How does a protein grip a surface made mostly of loops? This site, on a MarR family transcriptional regulator from Burkholderiaceae, mixes prolines and greasy side chains with charged ones and exposed backbone. A binder has to cover the nonpolar parts without leaving nearby polar groups short of partners. The binder here is a 116-residue nanobody, numbered sequentially along its chain. All structures and binding outcomes below are computed, and none has been measured.

Target: MDDFFSARTGHRVSETQQDSFHTMPVSELSAKQQMVMDCFDSPETLLAREDISARTNLKLSSVCGRARELLDAERLAKRGTRKCTATGKSQELLGLPVA

Starting nanobody: EVQLQASGGGLVQAGGSLRLSCAASRSSSFILEMGWYRQAPGKQRELVASISYFGKTKYPDSVKGRFAISRDNAENTVYLQMNSLKPEDTAVYYCNTIDKHFRQFWGQGTQVTVSS

Here is the predicted structure of the unmutated complex.
Amino acid sequence: MDDFFSARTGHRVSETQQDSFHTMPVSELSAKQQMVMDCFDSPETLLAREDISARTNLKLSSVCGRARELLDAERLAKRGTRKCTATGKSQELLGLPVA
Amino acid sequence: EVQLQASGGGLVQAGGSLRLSCAASRSSSFILEMGWYRQAPGKQRELVASISYFGKTKYPDSVKGRFAISRDNAENTVYLQMNSLKPEDTAVYYCNTIDKHFRQFWGQGTQVTVSS
Repeated sequence: MDDFFSARTGHRVSETQQDSFHTMPVSELSAKQQMVMDCFDSPETLLAREDISARTNLKLSSVCGRARELLDAERLAKRGTRKCTATGKSQELLGLPVA
Repeated sequence: EVQLQASGGGLVQAGGSLRLSCAASRSSSFILEMGWYRQAPGKQRELVASISYFGKTKYPDSVKGRFAISRDNAENTVYLQMNSLKPEDTAVYYCNTIDKHFRQFWGQGTQVTVSS
């Protein structure tokens, strides 16, 4: 379904409230949310939640919570899977919402 | 820090075509999404087209099939090809970008007028 107003475009910079409606600007990210986002420094970067946990030293449960929030806010997107060679299980990959 | 320079507007007869372009100033980072919005007098600004870094596009039904958005990532430039123009397409068209920090930037707008 096409989105006529993206939450990212219609709300992110609209400090000028006259452009549309009384929508709140996008809130600043929490410190842990920002740590997660800092892992994604390229449009090509794809990371499983376990990769993010390793890079940030956040517990996996904390990464999962932040990832859910960031996916809901469309700051991250699900962009594929990768097979974990140690467990044989598929790992969901996260990336910037660019594809 | 992103400055947008749009061009290509003007007056055209119904059924005609126009091509808009908008160049973004160099930033030290990539642009996640580029797009075009329009606003007619007395109406709310609405999305016309958007395109992600890797090329996923979005269009409202009112322009789907008639307008085509494209982008050149090397030049940080977005284009809107507008075909089969109708008087109801008359508006000020604004280009828009979202940078890697999810900040939104707007161009000054260019007038498109479609006469019957």

In the starting model, the nanobody's CDR1 and CDR2 loops lie against the target around Pro43 and Val98, while CDR3 reaches target Arg75 and Pro97. Each variant is built on the working design, the best so far, and compared with it.

What happens with p.Phe30Trp in CDR1 and p.Phe105Tyr in CDR3?

Prediction: This variant is expected to be a much weaker binder. Binder Phe30 rests on target Ser42, Pro43 and Leu96, while Phe105 has no steady contact. Both edits keep an aromatic ring and add a hydrogen-bond donor, yet the variant has no reliable pose, and the contacts do not reveal why.

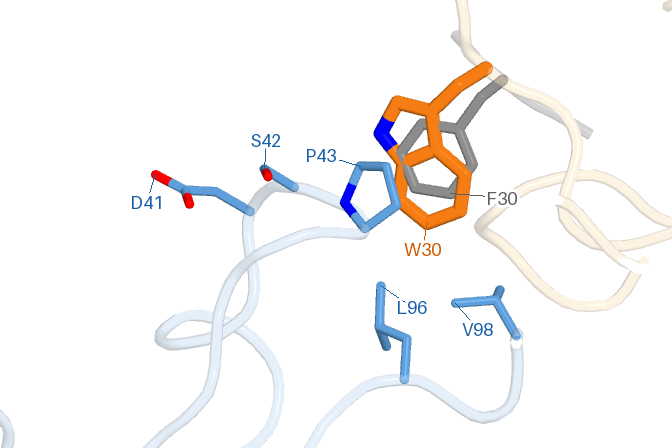
The p.Phe30Trp edit near target Ser42, Pro43 and Leu96, with the old side chain gray, the new one orange and target residues blue. Throughout, dashed lines are the polar contacts of just the one model drawn; the text goes by what most predictions agree on, which may be fewer bonds.

How does CDR2 take p.Tyr53Phe with p.Lys56Thr?

Prediction: Predicted affinity falls sharply, and the nanobody cannot be placed with confidence. Binder Tyr53 packs against target Pro43 and Val98, and Lys56 against Ala99. Losing the tyrosine hydroxyl could matter, as could trading a long, charged chain for a short, branched one.

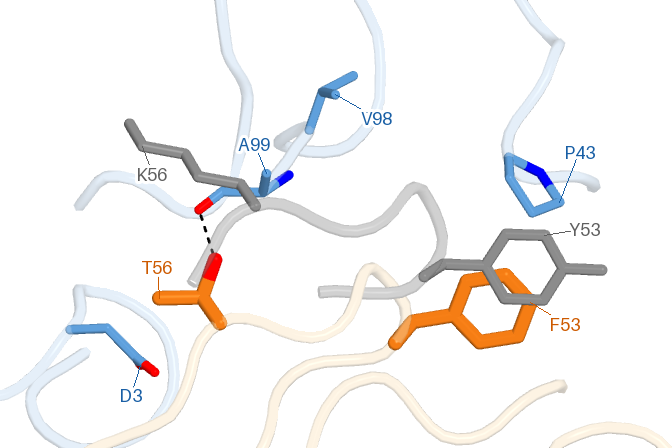
The p.Tyr53Phe and p.Lys56Thr edits with target Pro43, Val98 and Ala99.

What about p.Ser52Val in CDR2, paired with p.Phe105Tyr?

Prediction: The variant ranks higher and becomes the working design, carrying both edits forward. Binder Ser52 touches target Val98 and hydrogen-bonds to its backbone. Valine gives up that bond but packs on both Val98 and Ala99, and as the pose shifts, binder Phe30 also reaches target Asp41. Nonpolar packing may suit this spot better than a hydroxyl does. Binder Tyr105 has no steady contact, though an indirect contribution remains possible.

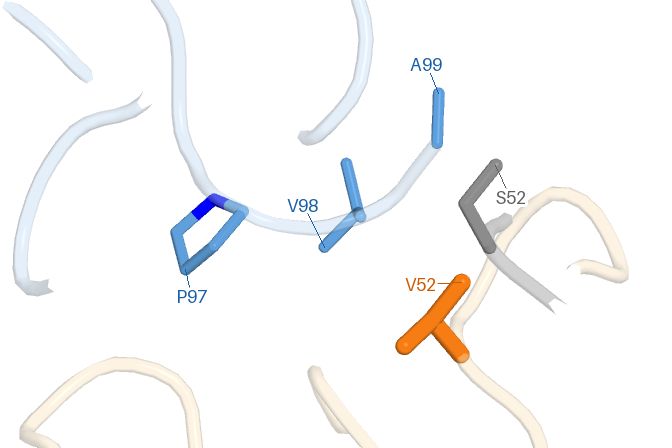
The p.Ser52Val edit beside target Pro97, Val98 and Ala99.

What follows from p.Lys58Tyr in CDR2 and p.Phe102Glu in CDR3?

Prediction: Expected binding is far weaker, with no dependable pose. Binder Lys58 has no steady partner, but Phe102 now lies against target Met24, Met37, Arg75 and Pro97. Glutamate could in principle pair with the arginine, but it probably makes a poor substitute for a ring among methionines and proline.

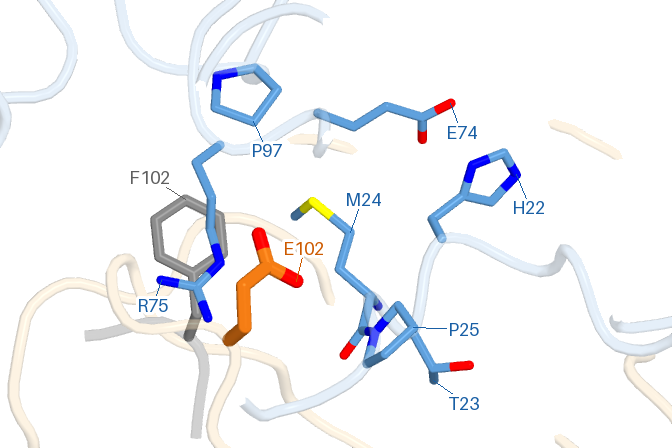
The p.Phe102Glu edit, overlaid on the earlier pose, near target Met24, Arg75 and Pro97.

Where do p.Glu33Ser in CDR1 and p.Tyr53Ile in CDR2 leave the design?

Prediction: It ranks far lower. Binder Glu33, which began in a salt bridge with target Arg8, packs on target Phe21 in the working design. Serine has much less reach, and isoleucine lacks the flat face that binder Tyr53 offers target Pro43 and Val98. Either loss could explain why no convincing complex emerges.

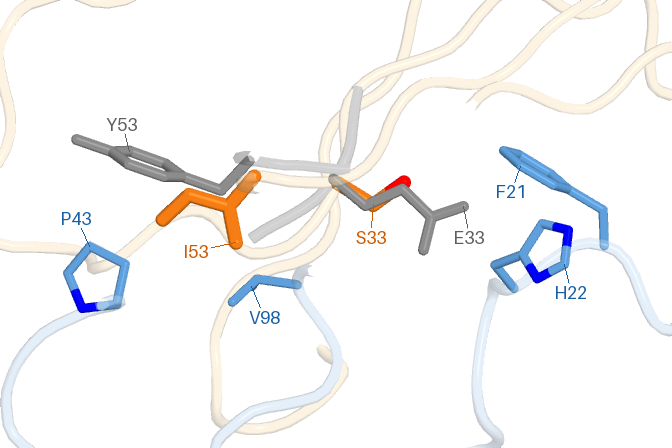
The p.Tyr53Ile and p.Glu33Ser edits on the earlier pose, with target Phe21, Pro43 and Val98.

What if CDR2 receives p.Val52Ser, p.Tyr53Phe and p.Phe54Ser together?

Prediction: Modelled affinity drops steeply, and the pose becomes uncertain. Binder Phe54 covers target Pro43, Glu44, Val98 and Ala99, and its backbone hydrogen-bonds to that of Val98. Serine cannot cover that area. The variant also undoes the valine packed on target Val98 and Ala99 and removes Tyr53's hydroxyl, so the blame may be shared.

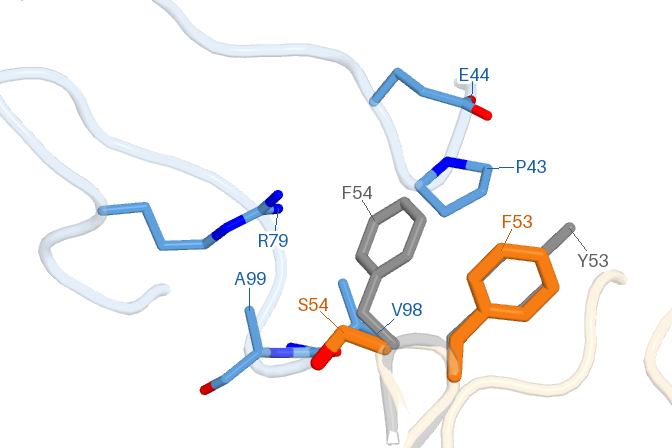
The p.Phe54Ser and p.Tyr53Phe edits on the earlier pose, near target Pro43, Glu44, Val98 and Ala99.

How do two methionines fare, p.Glu33Met and p.Phe54Met?

Prediction: A much weaker binder is expected. Binder Met54 keeps the backbone bond and the packing on target Val98 and Ala99, but loses Pro43 and Glu44. Met33 has no steady contact to replace Glu33's with target Phe21. In the shifted pose, binder Lys100 gains a hydrogen bond to the backbone of target Phe40, while binder Phe30, Leu32 and Lys56 each lose a partner. A flexible nonpolar chain seems an incomplete replacement for the ring at 54.

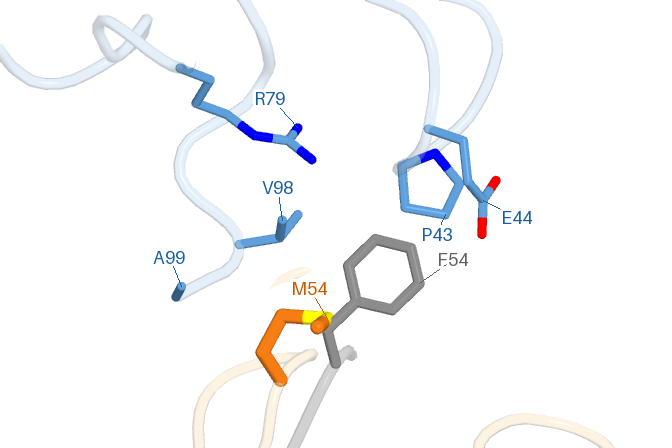
The p.Phe54Met edit with target Pro43, Glu44, Val98 and Ala99.

What comes of p.Gly35Asn in CDR1 and p.Gly55Asn in CDR2?

Prediction: The variant ranks much lower and finds no well-defined pose. Binder Gly35 has no steady target contact and Gly55 only grazes target Val98, so contacts explain little. Glycine fits tight spaces and unusual backbone angles, and the cost may lie in the nanobody's own shape.

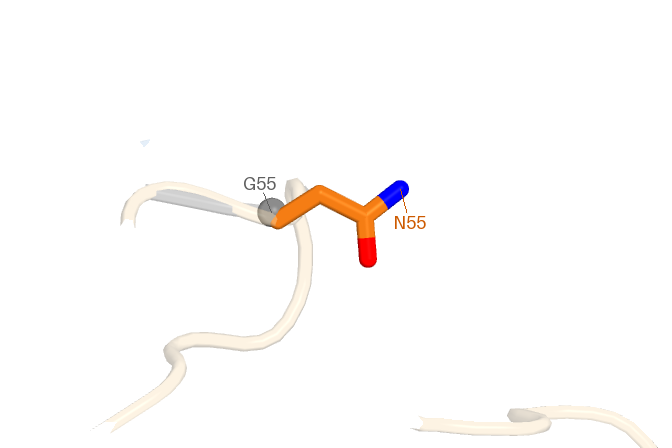
The p.Gly55Asn edit on the earlier pose, with no target residue close enough to draw.

What is the effect of p.Glu33Tyr, p.Val52Gln and p.Tyr53Ala?

Prediction: Computed affinity falls a long way, with no trustworthy placement. Binder position 33 gains bulk beside target Phe21, position 52 turns longer and polar beside Val98 and Ala99, and position 53 loses the ring lying on Pro43 and Val98. The two CDR2 edits plausibly spoil the same nonpolar contact.

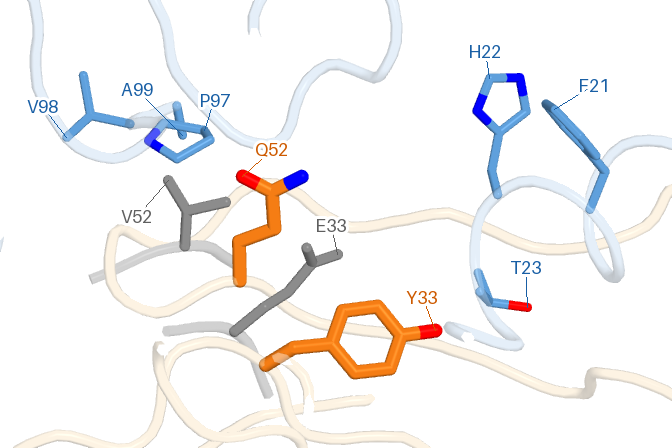
The p.Val52Gln and p.Glu33Tyr edits near target Phe21, Val98 and Ala99.

How about one edit per loop: p.Leu32Ile, p.Phe54Ser and p.Ile98Val?

Prediction: This variant is expected to bind far more weakly, and its pose is unresolved. Binder Leu32 packs on target Leu96 and Val98, and binder Ile98 on target Thr23. Those two edits alter shape only modestly, so the likelier culprit is the loss of the Phe54 ring from target Pro43 and its neighbours.

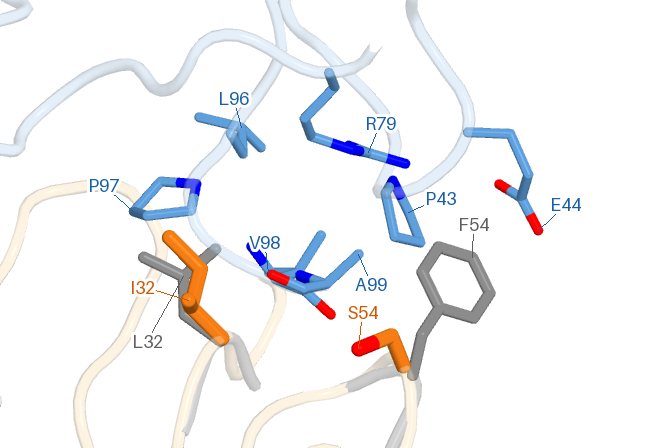
The p.Phe54Ser and p.Leu32Ile edits on the earlier pose, with target Pro43, Leu96 and Val98.

What do p.Leu32Met, p.Gly55Met and p.Ile98His do?

Prediction: The design ranks far lower and has no credible docked arrangement. The edits swap a branched chain for a flexible one against target Leu96 and Val98, add bulk at a CDR2 glycine, and bring a polar ring toward target Thr23. Their effects cannot be separated.

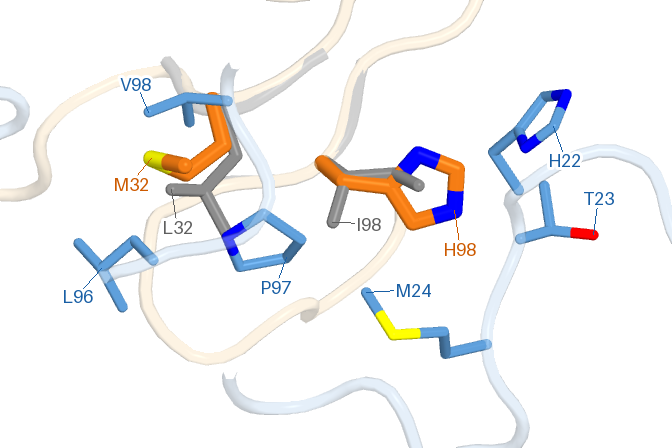
The p.Leu32Met and p.Ile98His edits on the earlier pose, near target Thr23, Leu96 and Val98.

How does CDR3 respond to p.Ile98Val and p.Phe102Leu?

Prediction: Predicted affinity falls substantially. Binder Leu102 keeps only target Arg75, losing Met24, Met37 and Pro97, and binder Val98 no longer holds target Thr23. As the pose moves, binder Leu32 gains target Pro97 and Phe30 loses Asp41. Leucine is greasy but may lack the breadth that phenylalanine supplies here.

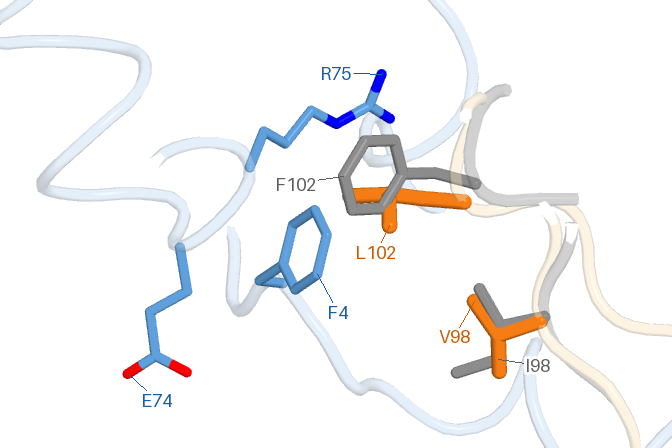
The p.Phe102Leu and p.Ile98Val edits near target Glu74 and Arg75, with the old binder overlaid on the new pose.

What happens under p.Glu33Asp and p.Phe54Pro?

Prediction: Expected binding is much weaker, and the model settles on no clear pose. Aspartate keeps the charge but shortens the chain lying on target Phe21. Proline removes the aromatic ring and the backbone NH and restricts the loop, which could disturb both the packing and the backbone bond with target Val98.

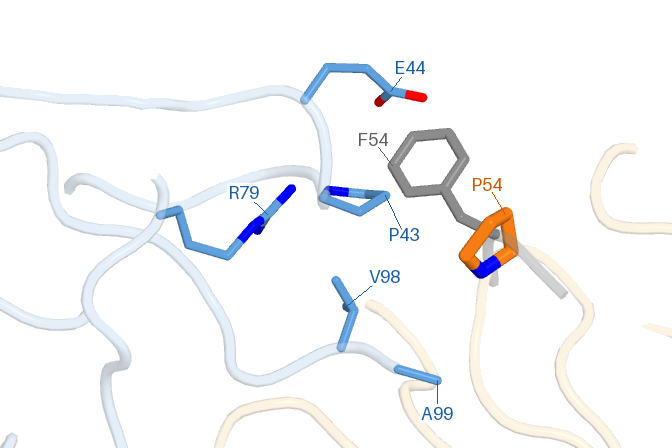
The p.Phe54Pro edit beside target Pro43, Glu44 and Val98.

And p.Ser50Asp, p.Phe54Tyr and p.Lys56Arg, all in CDR2?

Prediction: The variant ranks lower. Binder position 50 trades packing on target Phe21 for a salt bridge with Arg8. Binder Arg56 leaves target Ala99 for a salt bridge with Glu15, packing on Phe4 and a hydrogen bond to Asp2's backbone. In the shifted pose, binder Leu32 and Glu33 reach target Ala7 and Ser6, respectively.

Meanwhile, binder Tyr54 retains only its packing on target Val98, without the backbone bond. Binder Leu32 and Val52 both lose that valine, and Phe30 loses target Asp41. The new polar links apparently do not repay the loosened hold around it.

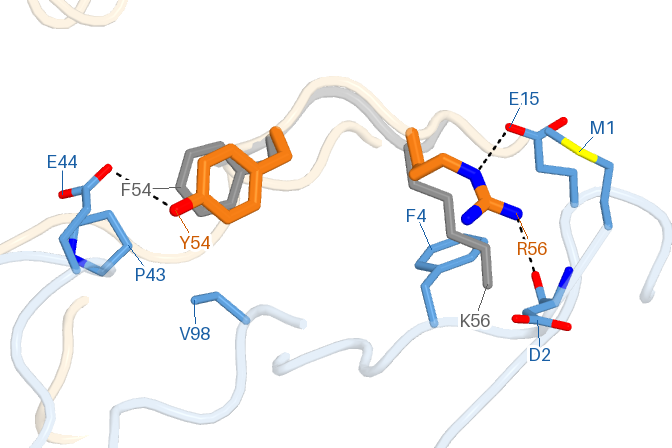
The p.Phe54Tyr and p.Lys56Arg edits with target Asp2, Phe4, Glu15 and Val98, the old binder overlaid on the new pose.

What results from p.Phe30Trp with the CDR3 edits p.Asn96Gln and p.Ile98Val?

Prediction: This is expected to be a stronger binder, and all three edits enter the working design. Binder Trp30 keeps target Ser42, Pro43 and Leu96 but not Asp41. Binder Asn96 only brushed target Phe21 and Thr23, and neither Gln96 nor binder Val98 has a steady partner. The pose adjusts so that binder Leu32 exchanges target Leu96 for Pro97, and binder Gln104 meets target Met24.

The gain may come from this reseating, though no single edit can be credited. Both p.Phe30Trp and p.Ile98Val appeared in lower-ranking variants, so their value evidently depends on the surrounding sequence.

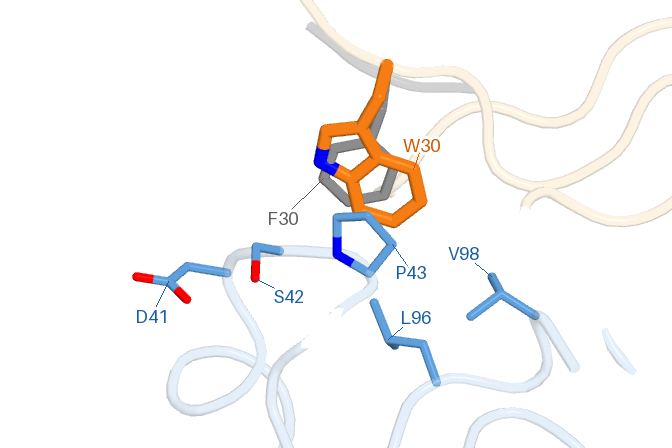
The p.Phe30Trp edit near target Ser42, Pro43 and Leu96, with the old binder overlaid on the new pose.

How does CDR1 handle p.Trp30Val with p.Leu32Tyr?

Prediction: Modelled affinity falls heavily, leaving no secure pose. Valine is probably too small to span target Ser42, Pro43 and Leu96 as binder Trp30 does, while tyrosine may crowd the spot where binder Leu32 meets target Pro97 and Val98.

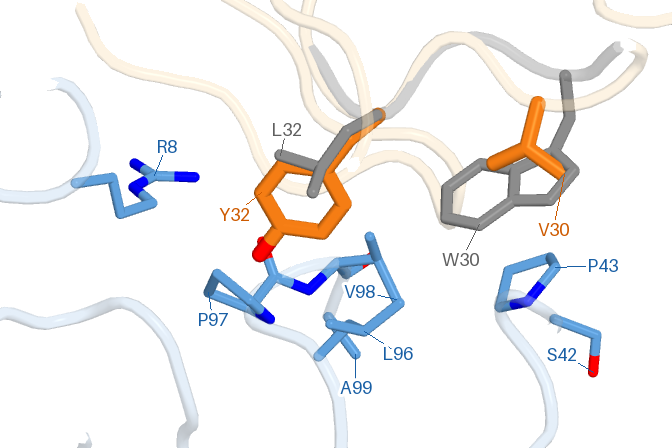
The p.Trp30Val and p.Leu32Tyr edits on the earlier pose, with target Pro43, Leu96, Pro97 and Val98.

What about p.Leu32Trp with p.Lys58Arg?

Prediction: The variant ranks much lower, and its position on the target is undetermined. Tryptophan may be too bulky against target Pro97 and Val98. Binder Lys58 now sits near target Arg8, and arginine would preserve that meeting of like charges.

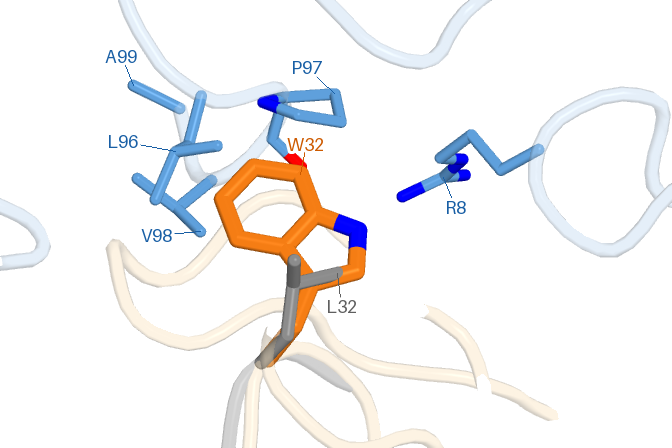
The p.Leu32Trp edit on the earlier pose, beside target Leu96, Pro97 and Val98.

The best design overall carries p.Phe30Trp, p.Ser52Val, p.Asn96Gln, p.Ile98Val and p.Phe105Tyr. It ranks far above the start, although its predicted interface is only moderately confident.

Final nanobody: EVQLQASGGGLVQAGGSLRLSCAASRSSSWILEMGWYRQAPGKQRELVASIVYFGKTKYPDSVKGRFAISRDNAENTVYLQMNSLKPEDTAVYYCQTVDKHFRQYWGQGTQVTVSS

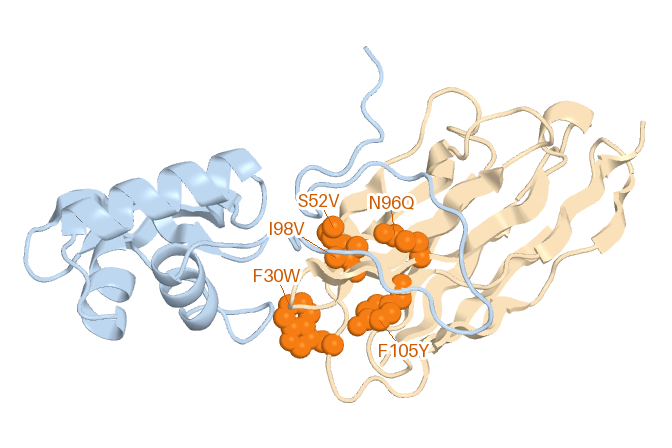
The final complex, with the target pale blue, the binder pale orange and side chains that differ from the start as orange spheres.

What does this target want from a binder? The predictions favor close nonpolar packing around target Pro43 and the stretch from Leu96 to Ala99. At the centre, binder Phe54 supplies a broad ring and a backbone hydrogen bond to target Val98, with Tyr53 alongside and the compact Val52 and Leu32 against the same valine. Binder position 30 suits a large aromatic residue over target Pro43 and Leu96, and Phe102 supplies another against Arg75, Leu96 and Pro97.

At the edges of the final model, binder Glu33 forms a salt bridge with target Arg8, Lys56 rests on Ala99, and Arg103 on Val26. Binder Gln104 and framework Trp106 pack on target Met24, with Gln104 adding a backbone hydrogen bond. Binder Lys58 remains uncomfortably close to target Arg8.

The predictions argue against removing the rings at binder positions 30, 53, 54 and 102, putting an aromatic residue at 32, replacing Glu33 or the glycines at 35 and 55, or gaining salt bridges at the expense of the hold on target Val98. Even swaps between phenylalanine and tyrosine at 53 and 54 appear only in lower-ranking variants. Because every variant combines edits, each of these preferences is an inference from the pattern.